Interviewer: A tryptophan sits in a loop at this site on a phage tail protein, and a 63-residue minibinder is modelled against it.

The target sequence: MALPKKERPTGLKKALFGDVPEAGGMPEELVQLGRTYKGSASFTTEADTVQDIYCEEEPAVPMESISSDPGIKQVKLNLAEFDNEALIAVFGGTEGEAEDVTVDGKKYSVKRYKAPSDMVQIEKSVRIITRNDNVIDIPRALVTARFQWNLTSNDIAQIEITAKILAPIGASDAPYSIYKLGEPKVGA

The starting binder: SDYYVDAIAIPKKDPKYRPYLFMLRDKDGNFLYQGVLPASEYKSEDDALIAFLKMAQEYLKNQ

In silico complex, binder last:
């Protein structure tokens, strides 16, 4: 007798970012900042740390279990293709005026990324879509980023993005939700 | 312009390991090529940009 067919491991189809709506929930506009480096995406929830409280009369059985540290909940992914707008979205800063450069008869319009002068705290809404069409919606996340490259190889520069899940703005919103996309509707 | 370039001087604690990063896009905005050029090997970002563009031209020729 053959075992039931197991589902294959799922991978990232795309990661989308948007501005956190003032009213909470997910924004209507979500954009891809760049293509994800293969194998870099993860969604992680760690268990809360639990402290058991005991009485002297029955030391082998806890009277109460309480959560003492909340677990870390985050999404990580690396961008392998990005532009200055993607840098601004995850690092902050600005883009300078276009500068024209000509090399060997070819014209280039060059814009310089200008990092912010002050520390910035960036919050985004995040949507993760898997290749089997599971979706993770994160209405409010703290987004941090860092550059990653290897000076001793021909590897490409990457941006490691970490989106730490925050408490949502709306009282009835969940910090994240997971659902499966159905088939697209055709017509009405 | 025939091409667009995003130019980035990446901050780092040790300037010896600070790269210049460049992204090349076509006229429609599609990503074509990137370069990570160590600041220790170039007199300026402008010198690094010219070197990057020559490397990008060679890459595109071989596509």
């Amino acid at each position: 007798m053959a075992l039931p067919k197991k589902e294959r491991p799922t991978g990232l189809k795309k990661a989308l970012f948007g501005d956190v709506p003032e009213a909470g929930g997910m924004p209507e506009e979500l954009v891809q900042l760049g293509r994800t480096y293969k194998g870099s995406a993860s969604f992680t929830t760690e268990a809360d740390t639990v402290q058991d409280i005991y009485c002297e009369e029955e030391p082998a059985v806890p009277m109460e279990s309480i959560s003492s540290d909340p677990g870390i909940k985050q999404v990580k992914l690396n961008l392998a293709e990005f532009d200055n707008e993607a840098l601004i979205a995850v690092f902050g800063g600005t883009e300078g005026e276009a500068e024209d450069v000509t090399v060997d008869g070819k014209k280039y319009s060059v814009k310089r990324y200008k990092a912010p002068s002050d520390m910035v705290q960036i919050e985004k809404s995040v949507r993760i879509i898997t290749r089997n069409d599971n979706v993770i919606d994160i209405p409010r996340a703290l987004v941090t980023a860092r550059f990653q490259w290897n000076l001793t190889s021909n590897d490409i520069a990457q941006i490691e993005i970490t989106a730490k899940i925050l408490a949502p703005i709306g009282a009835s919103d969940a910090p994240y939700s997971i659902y499966k996309l159905g088939e697209p509707k055709v017509g009405a | 312009s025939d091409y667009y370039v995003d130019a980035i001087a990446i901050p780092k604690k040790d300037p010896k390991y600070r790269p210049y990063l460049f992204m090349l896009r076509d006229k429609d905005g599609n990503f074509l090529y990137q370069g990570v050029l160590p600041a220790s090997e170039y007199k300026s970002e402008d010198d690094a940009l010219i070197a990057f563009l020559k490397m990008a031209q060679e890459y595109l020729k071989n596509q």

How do they meet?

Designer: That tryptophan, the target's W149, touches the binder's I10, K12, P19 and V36. The binder's first strand pairs with the target strand around S109 to Y113, and its helix covers V103, Y108 and V110. Residues we mention from 80 upward are the target's, and lower numbers are the binder's. All structures and outcomes here are computed, with no experiment behind them.

Interviewer: What does E45Q/L53I do?

Designer: It is predicted to be beneficial. Both changes lie in the helix. Position 45 trades a salt bridge with R112 for a hydrogen bond, while I53 rests against V103 and Y108 as leucine did, keeping a nonpolar group on a nonpolar surface. Neither change can be credited alone. This candidate becomes the current lead.

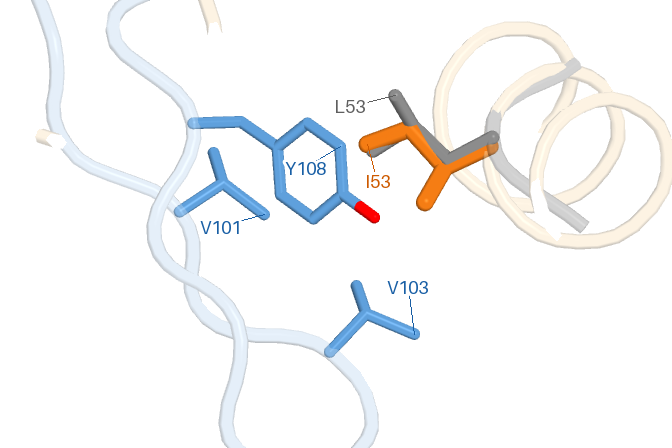
L53I beside target V101, V103 and Y108, with the old side chain gray, the new one orange and target residues blue. These views use one predicted model apiece and draw its polar contacts as dashes; the text goes by what most predictions agree on, which may be fewer bonds.

Interviewer: And A9P/I10V?

Designer: That pair is predicted to be strongly deleterious, with no reliable binding pose. A9 makes no steady contact, but proline removes a backbone NH and could distort the first strand. Valine shortens the loop side chain touching F147 and W149.

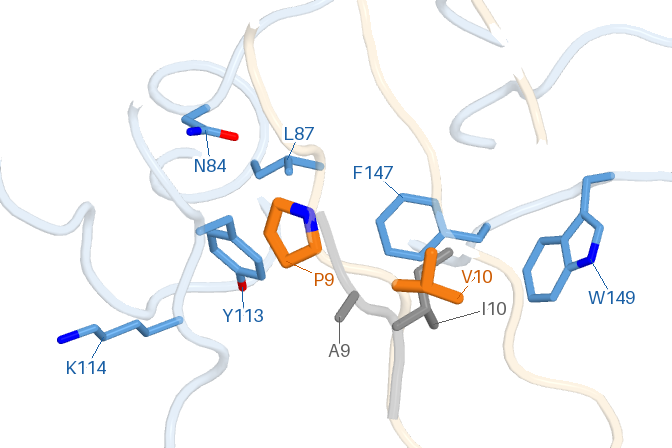
A9P/I10V overlaid on the lead's pose, near target Y113, F147 and W149.

Interviewer: How about D6N/P19R?

Designer: Strongly deleterious, in the prediction. In the first strand, N6 sheds a charge near the like-charged E95 and still touches N84, but loses the hydrogen bonds to it and the contact with D83. In the second strand, R19 only grazes W149, where proline's ring rested. Binder Y3, V5 and A7 lose contacts too, suggesting a wider loosening.

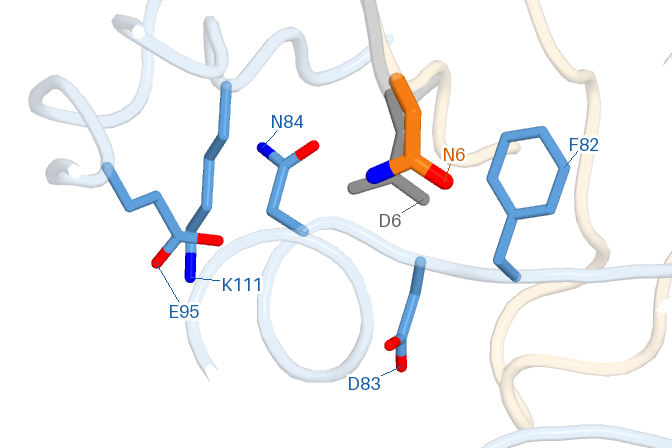
D6N near target D83, N84 and E95.

Interviewer: What happens with A7R/D46W?

Designer: The model finds it strongly deleterious and cannot place the binder confidently. Strand residue A7 lies against R112, and helix residue D46 forms a salt bridge with it. The changes put a positive charge beside that arginine and remove its acidic partner.

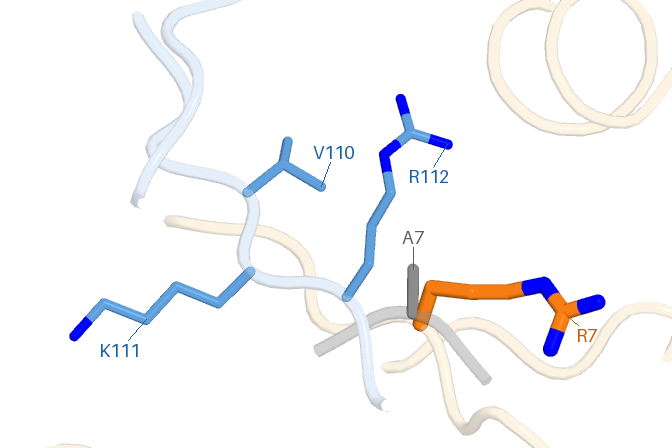
A7R overlaid on the lead's pose, near target V110, K111 and R112.

Interviewer: And L21E/Q57R?

Designer: A large deleterious effect is predicted, and the pose becomes uncertain. L21, in the second strand, touches F82 and A157, where burying a charge is probably costly. Arginine may also fail to reproduce the hydrogen bonds from helix residue Q57 to Y108 and the V103 backbone.

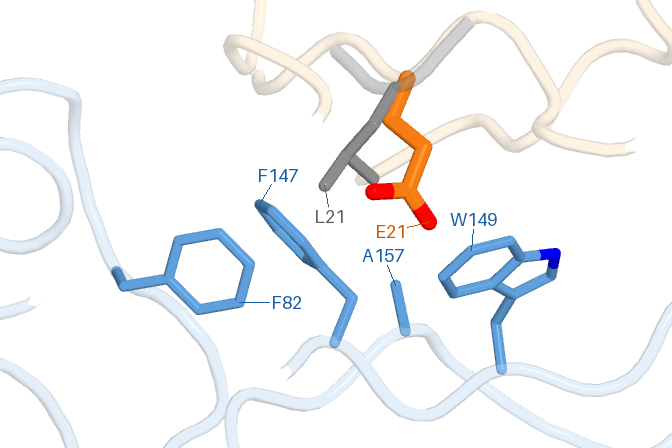
L21E overlaid on the lead's pose, near target F82, F147 and A157.

Interviewer: What about I10Q/Q34I?

Designer: It is predicted to be highly deleterious, leaving no dependable pose. Glutamine brings a polar group to the aromatic F147 and W149. In the third strand, isoleucine might still lie against I156, but its side chain cannot replace Q34's hydrogen bond to the A157 backbone.

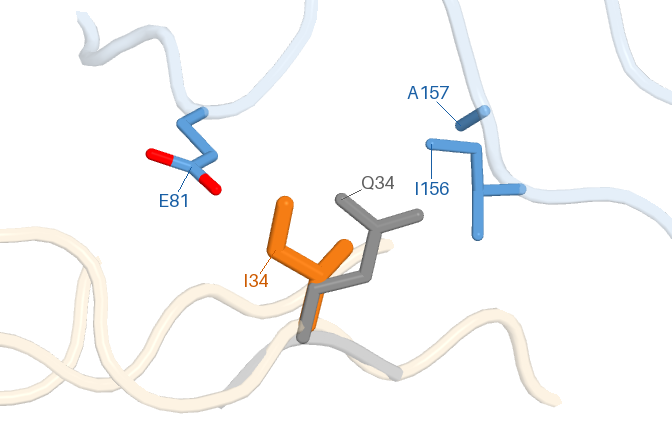
Q34I overlaid on the lead's pose, near target E81, I156 and A157.

Interviewer: How does D46Q/I53Y fare?

Designer: The prediction is strongly deleterious, without a settled pose. Glutamine lacks the charge for the R112 salt bridge, and tyrosine may be too bulky for I53's place against V103 and Y108.

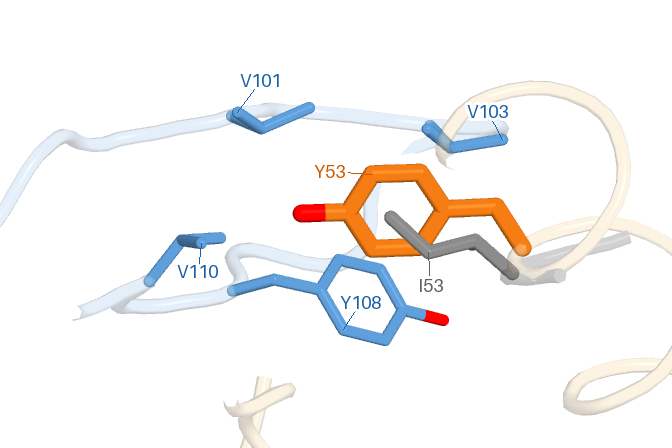
I53Y overlaid on the lead's pose, near target V103, Y108 and V110.

Interviewer: And D6K/Q45E?

Designer: Predicted to be severely deleterious, with the binder's placement unresolved. Q45E restores the starting glutamate, which formed a salt bridge with R112, so suspicion falls more on D6K. Lysine might seem suited to nearby D83 and E95, but could be too long for D6's hydrogen-bonded spot against N84.

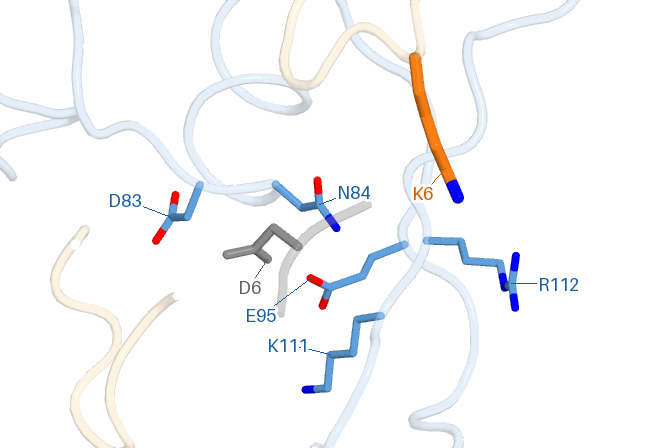
D6K overlaid on the lead's pose, near target D83, N84 and E95.

Interviewer: What comes of D2I/K54M?

Designer: This candidate is predicted to be strongly deleterious and has no trustworthy pose. D2, in the opening loop, hydrogen-bonds to the K107 backbone, and helix residue K54 just brushes V103. Both exchange a charge for a nonpolar group, though these modest contacts hardly explain so large a loss.

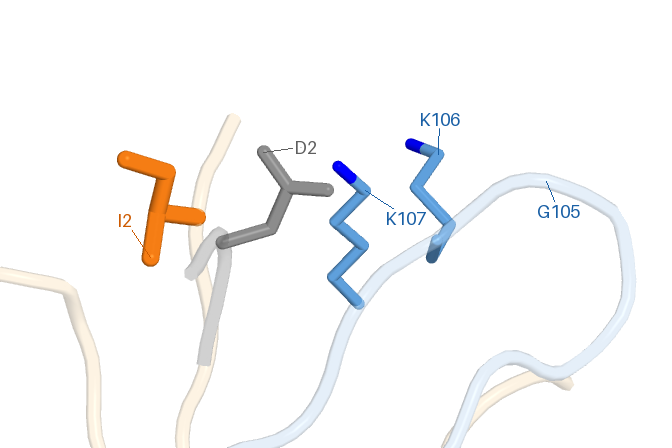
D2I overlaid on the lead's pose, near target G105, K106 and K107.

Interviewer: And Y4L/I10V?

Designer: It comes out as strongly deleterious in the model, with no convincing pose. Leucine removes the first-strand ring lying against S109. I10V has now appeared in separate poor candidates, hinting that F147 and W149 need isoleucine's reach, though it is never isolated.

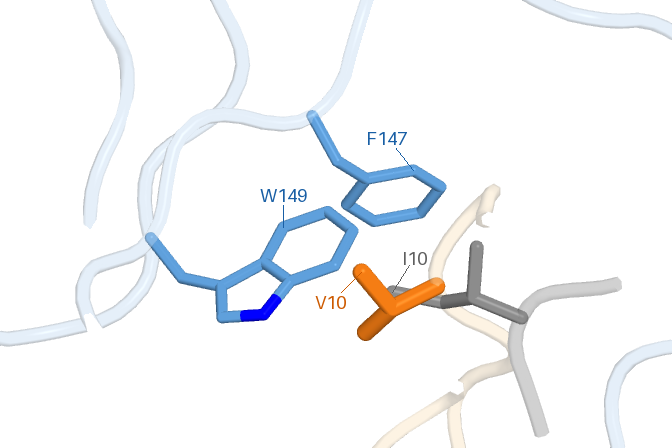
I10V overlaid on the lead's pose, near target F147 and W149.

Interviewer: What of Y4N/F31D?

Designer: The predicted effect is strongly deleterious, and the docking is uncertain. Asparagine offers S109 less surface than tyrosine does. Loop residue F31 leans on E81, which would probably repel an aspartate.

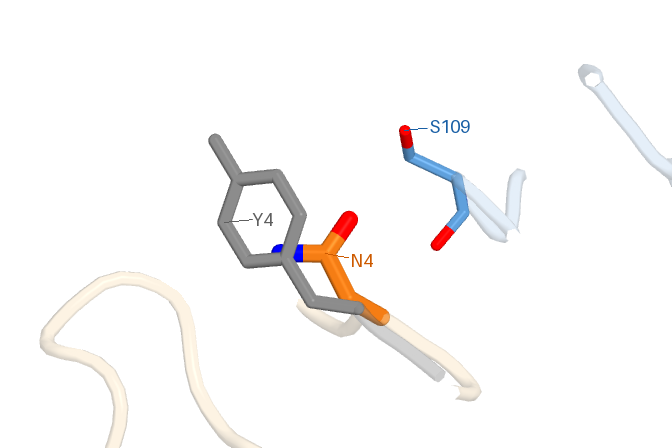
Y4N overlaid on the lead's pose, near target S109.

Interviewer: And K16E/L24S?

Designer: These changes are predicted to be very deleterious, yielding no clear pose. K16 sits in a loop without steady target contact. L24, in the second strand, meets Y108, so losing that nonpolar cover is the more direct explanation, though the charge reversal could matter.

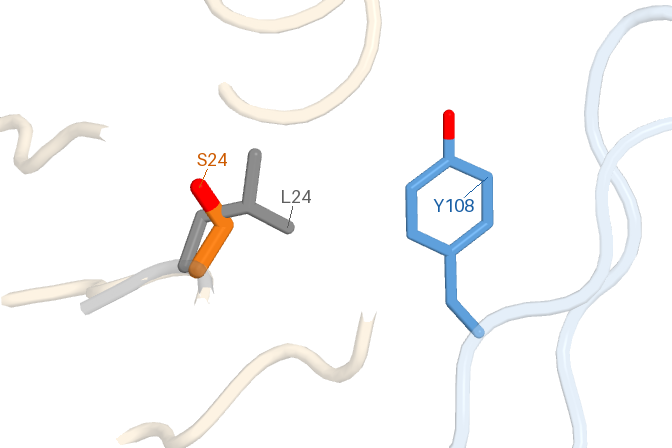
L24S overlaid on the lead's pose, near target Y108.

Interviewer: What does D6N/K54R give?

Designer: It is predicted to be beneficial. R54 now rests on V103 and forms a salt bridge with D104, where lysine scarcely reached the target. N6 gives up the hydrogen bonds to N84 but stays against D83 and N84, with no like charge near E95. Either could help, and the earlier D6N/P19R loss now points more toward P19R. This becomes the current lead, carrying E45Q/L53I along.

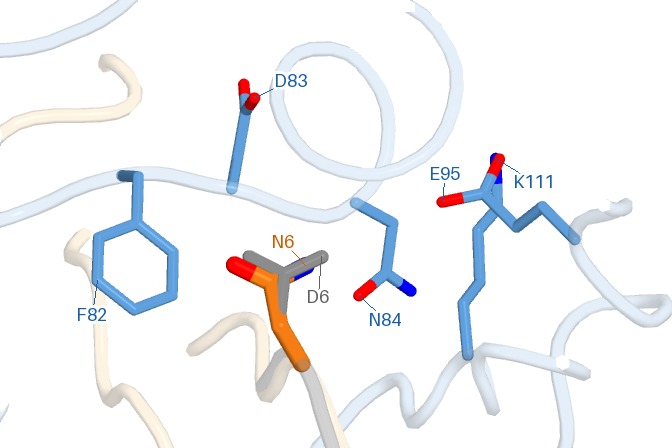
D6N beside target D83, N84 and E95.

Interviewer: How about Y4L/P19R?

Designer: Strongly deleterious, according to the prediction. L4 hardly reaches S109. R19 does contact W149, but binder K12 no longer does, and a new contact from binder R25 to D83 doesn't make up the loss. Proline's compact ring may suit the tryptophan better.

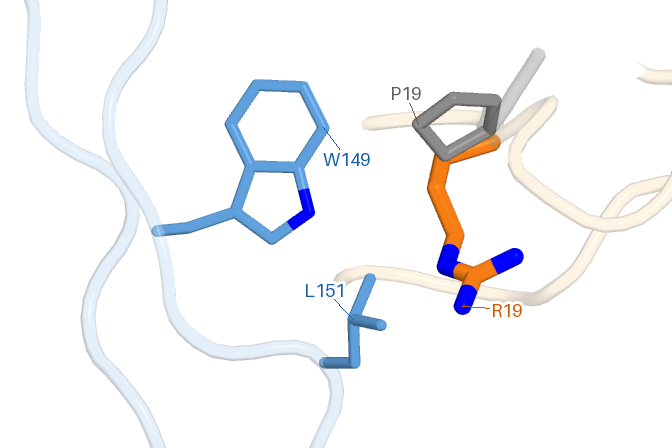
P19R near target W149 and L151.

Interviewer: And A7L/D46S?

Designer: The pair is predicted to be heavily deleterious. L7 keeps the backbone hydrogen bonds to K111 and Y113 and still touches R112, whereas S46 has no steady contact. The missing R112 salt bridge is the likeliest cause, consistent with the other replacements of D46, although leucine's bulk could contribute.

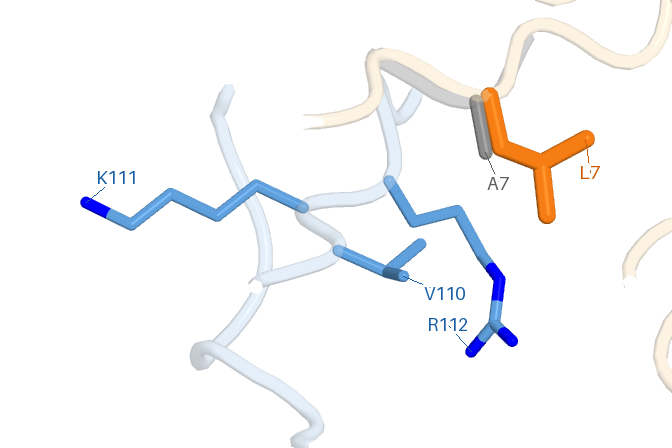
A7L near target V110, K111 and R112.

Interviewer: What about L24F/F31R?

Designer: It is predicted to be deleterious, though less so than the other losses. F24 still meets Y108, while R31 exchanges the E81 contact for a hydrogen bond to the A80 backbone. Binder S1 and Y4 gain contacts, but D2 and Y3 lose their hydrogen bonds to K107, perhaps fraying the strand pairing.

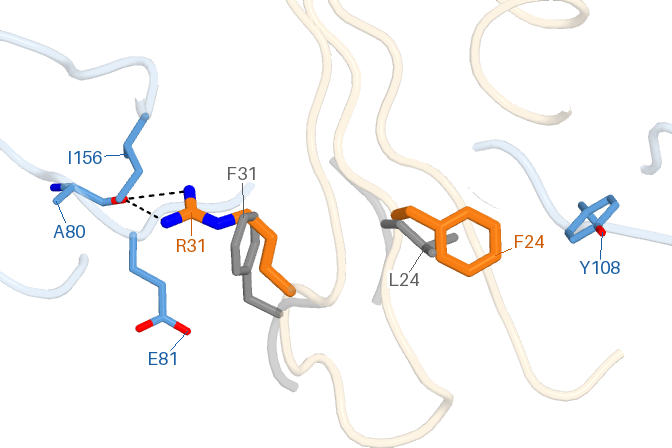
L24F/F31R near target A80, E81, Y108 and I156.

Interviewer: Which design comes out best overall?

Designer: The one carrying D6N/E45Q/L53I/K54R. Its modelled interface is confident, and predicted to be far better than the starting one.

Its sequence: SDYYVNAIAIPKKDPKYRPYLFMLRDKDGNFLYQGVLPASEYKSQDDALIAFIRMAQEYLKNQ

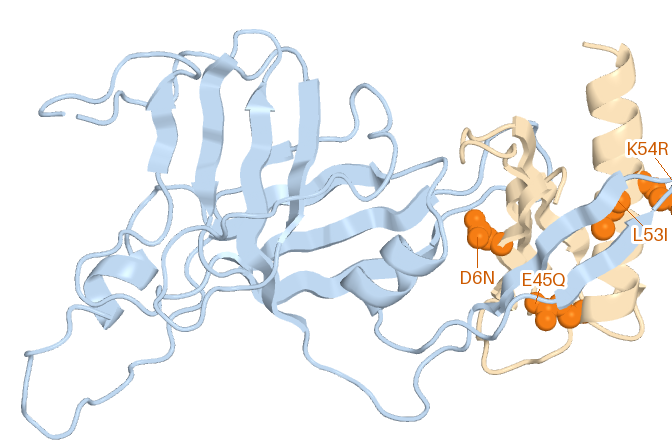
The whole final complex, with the target pale blue, the binder pale orange and the changed side chains as orange spheres.

Interviewer: So what does this target want from a binder?

Designer: The predictions favor an intact first strand, with binder residues 2 to 7 pairing along target K107 to Y113. They favor nonpolar side chains against the target's aromatics: I10 and P19 at W149, L21 at F82, and L24 and I53 at Y108, with Y4's ring over S109 and F31's against E81.

Among polar groups, they favor D46 and Q45 facing R112, R54 reaching D104, a neutral N6 beside D83 and N84, and Q34 and Q57 hydrogen-bonding to the target backbone. They argue against removing the acid at 46, putting charges at 19 or 21, shrinking 4, 10 or 24, and adding bulk at 7 or 53. Since the changes come in pairs, each single-position preference remains an inference.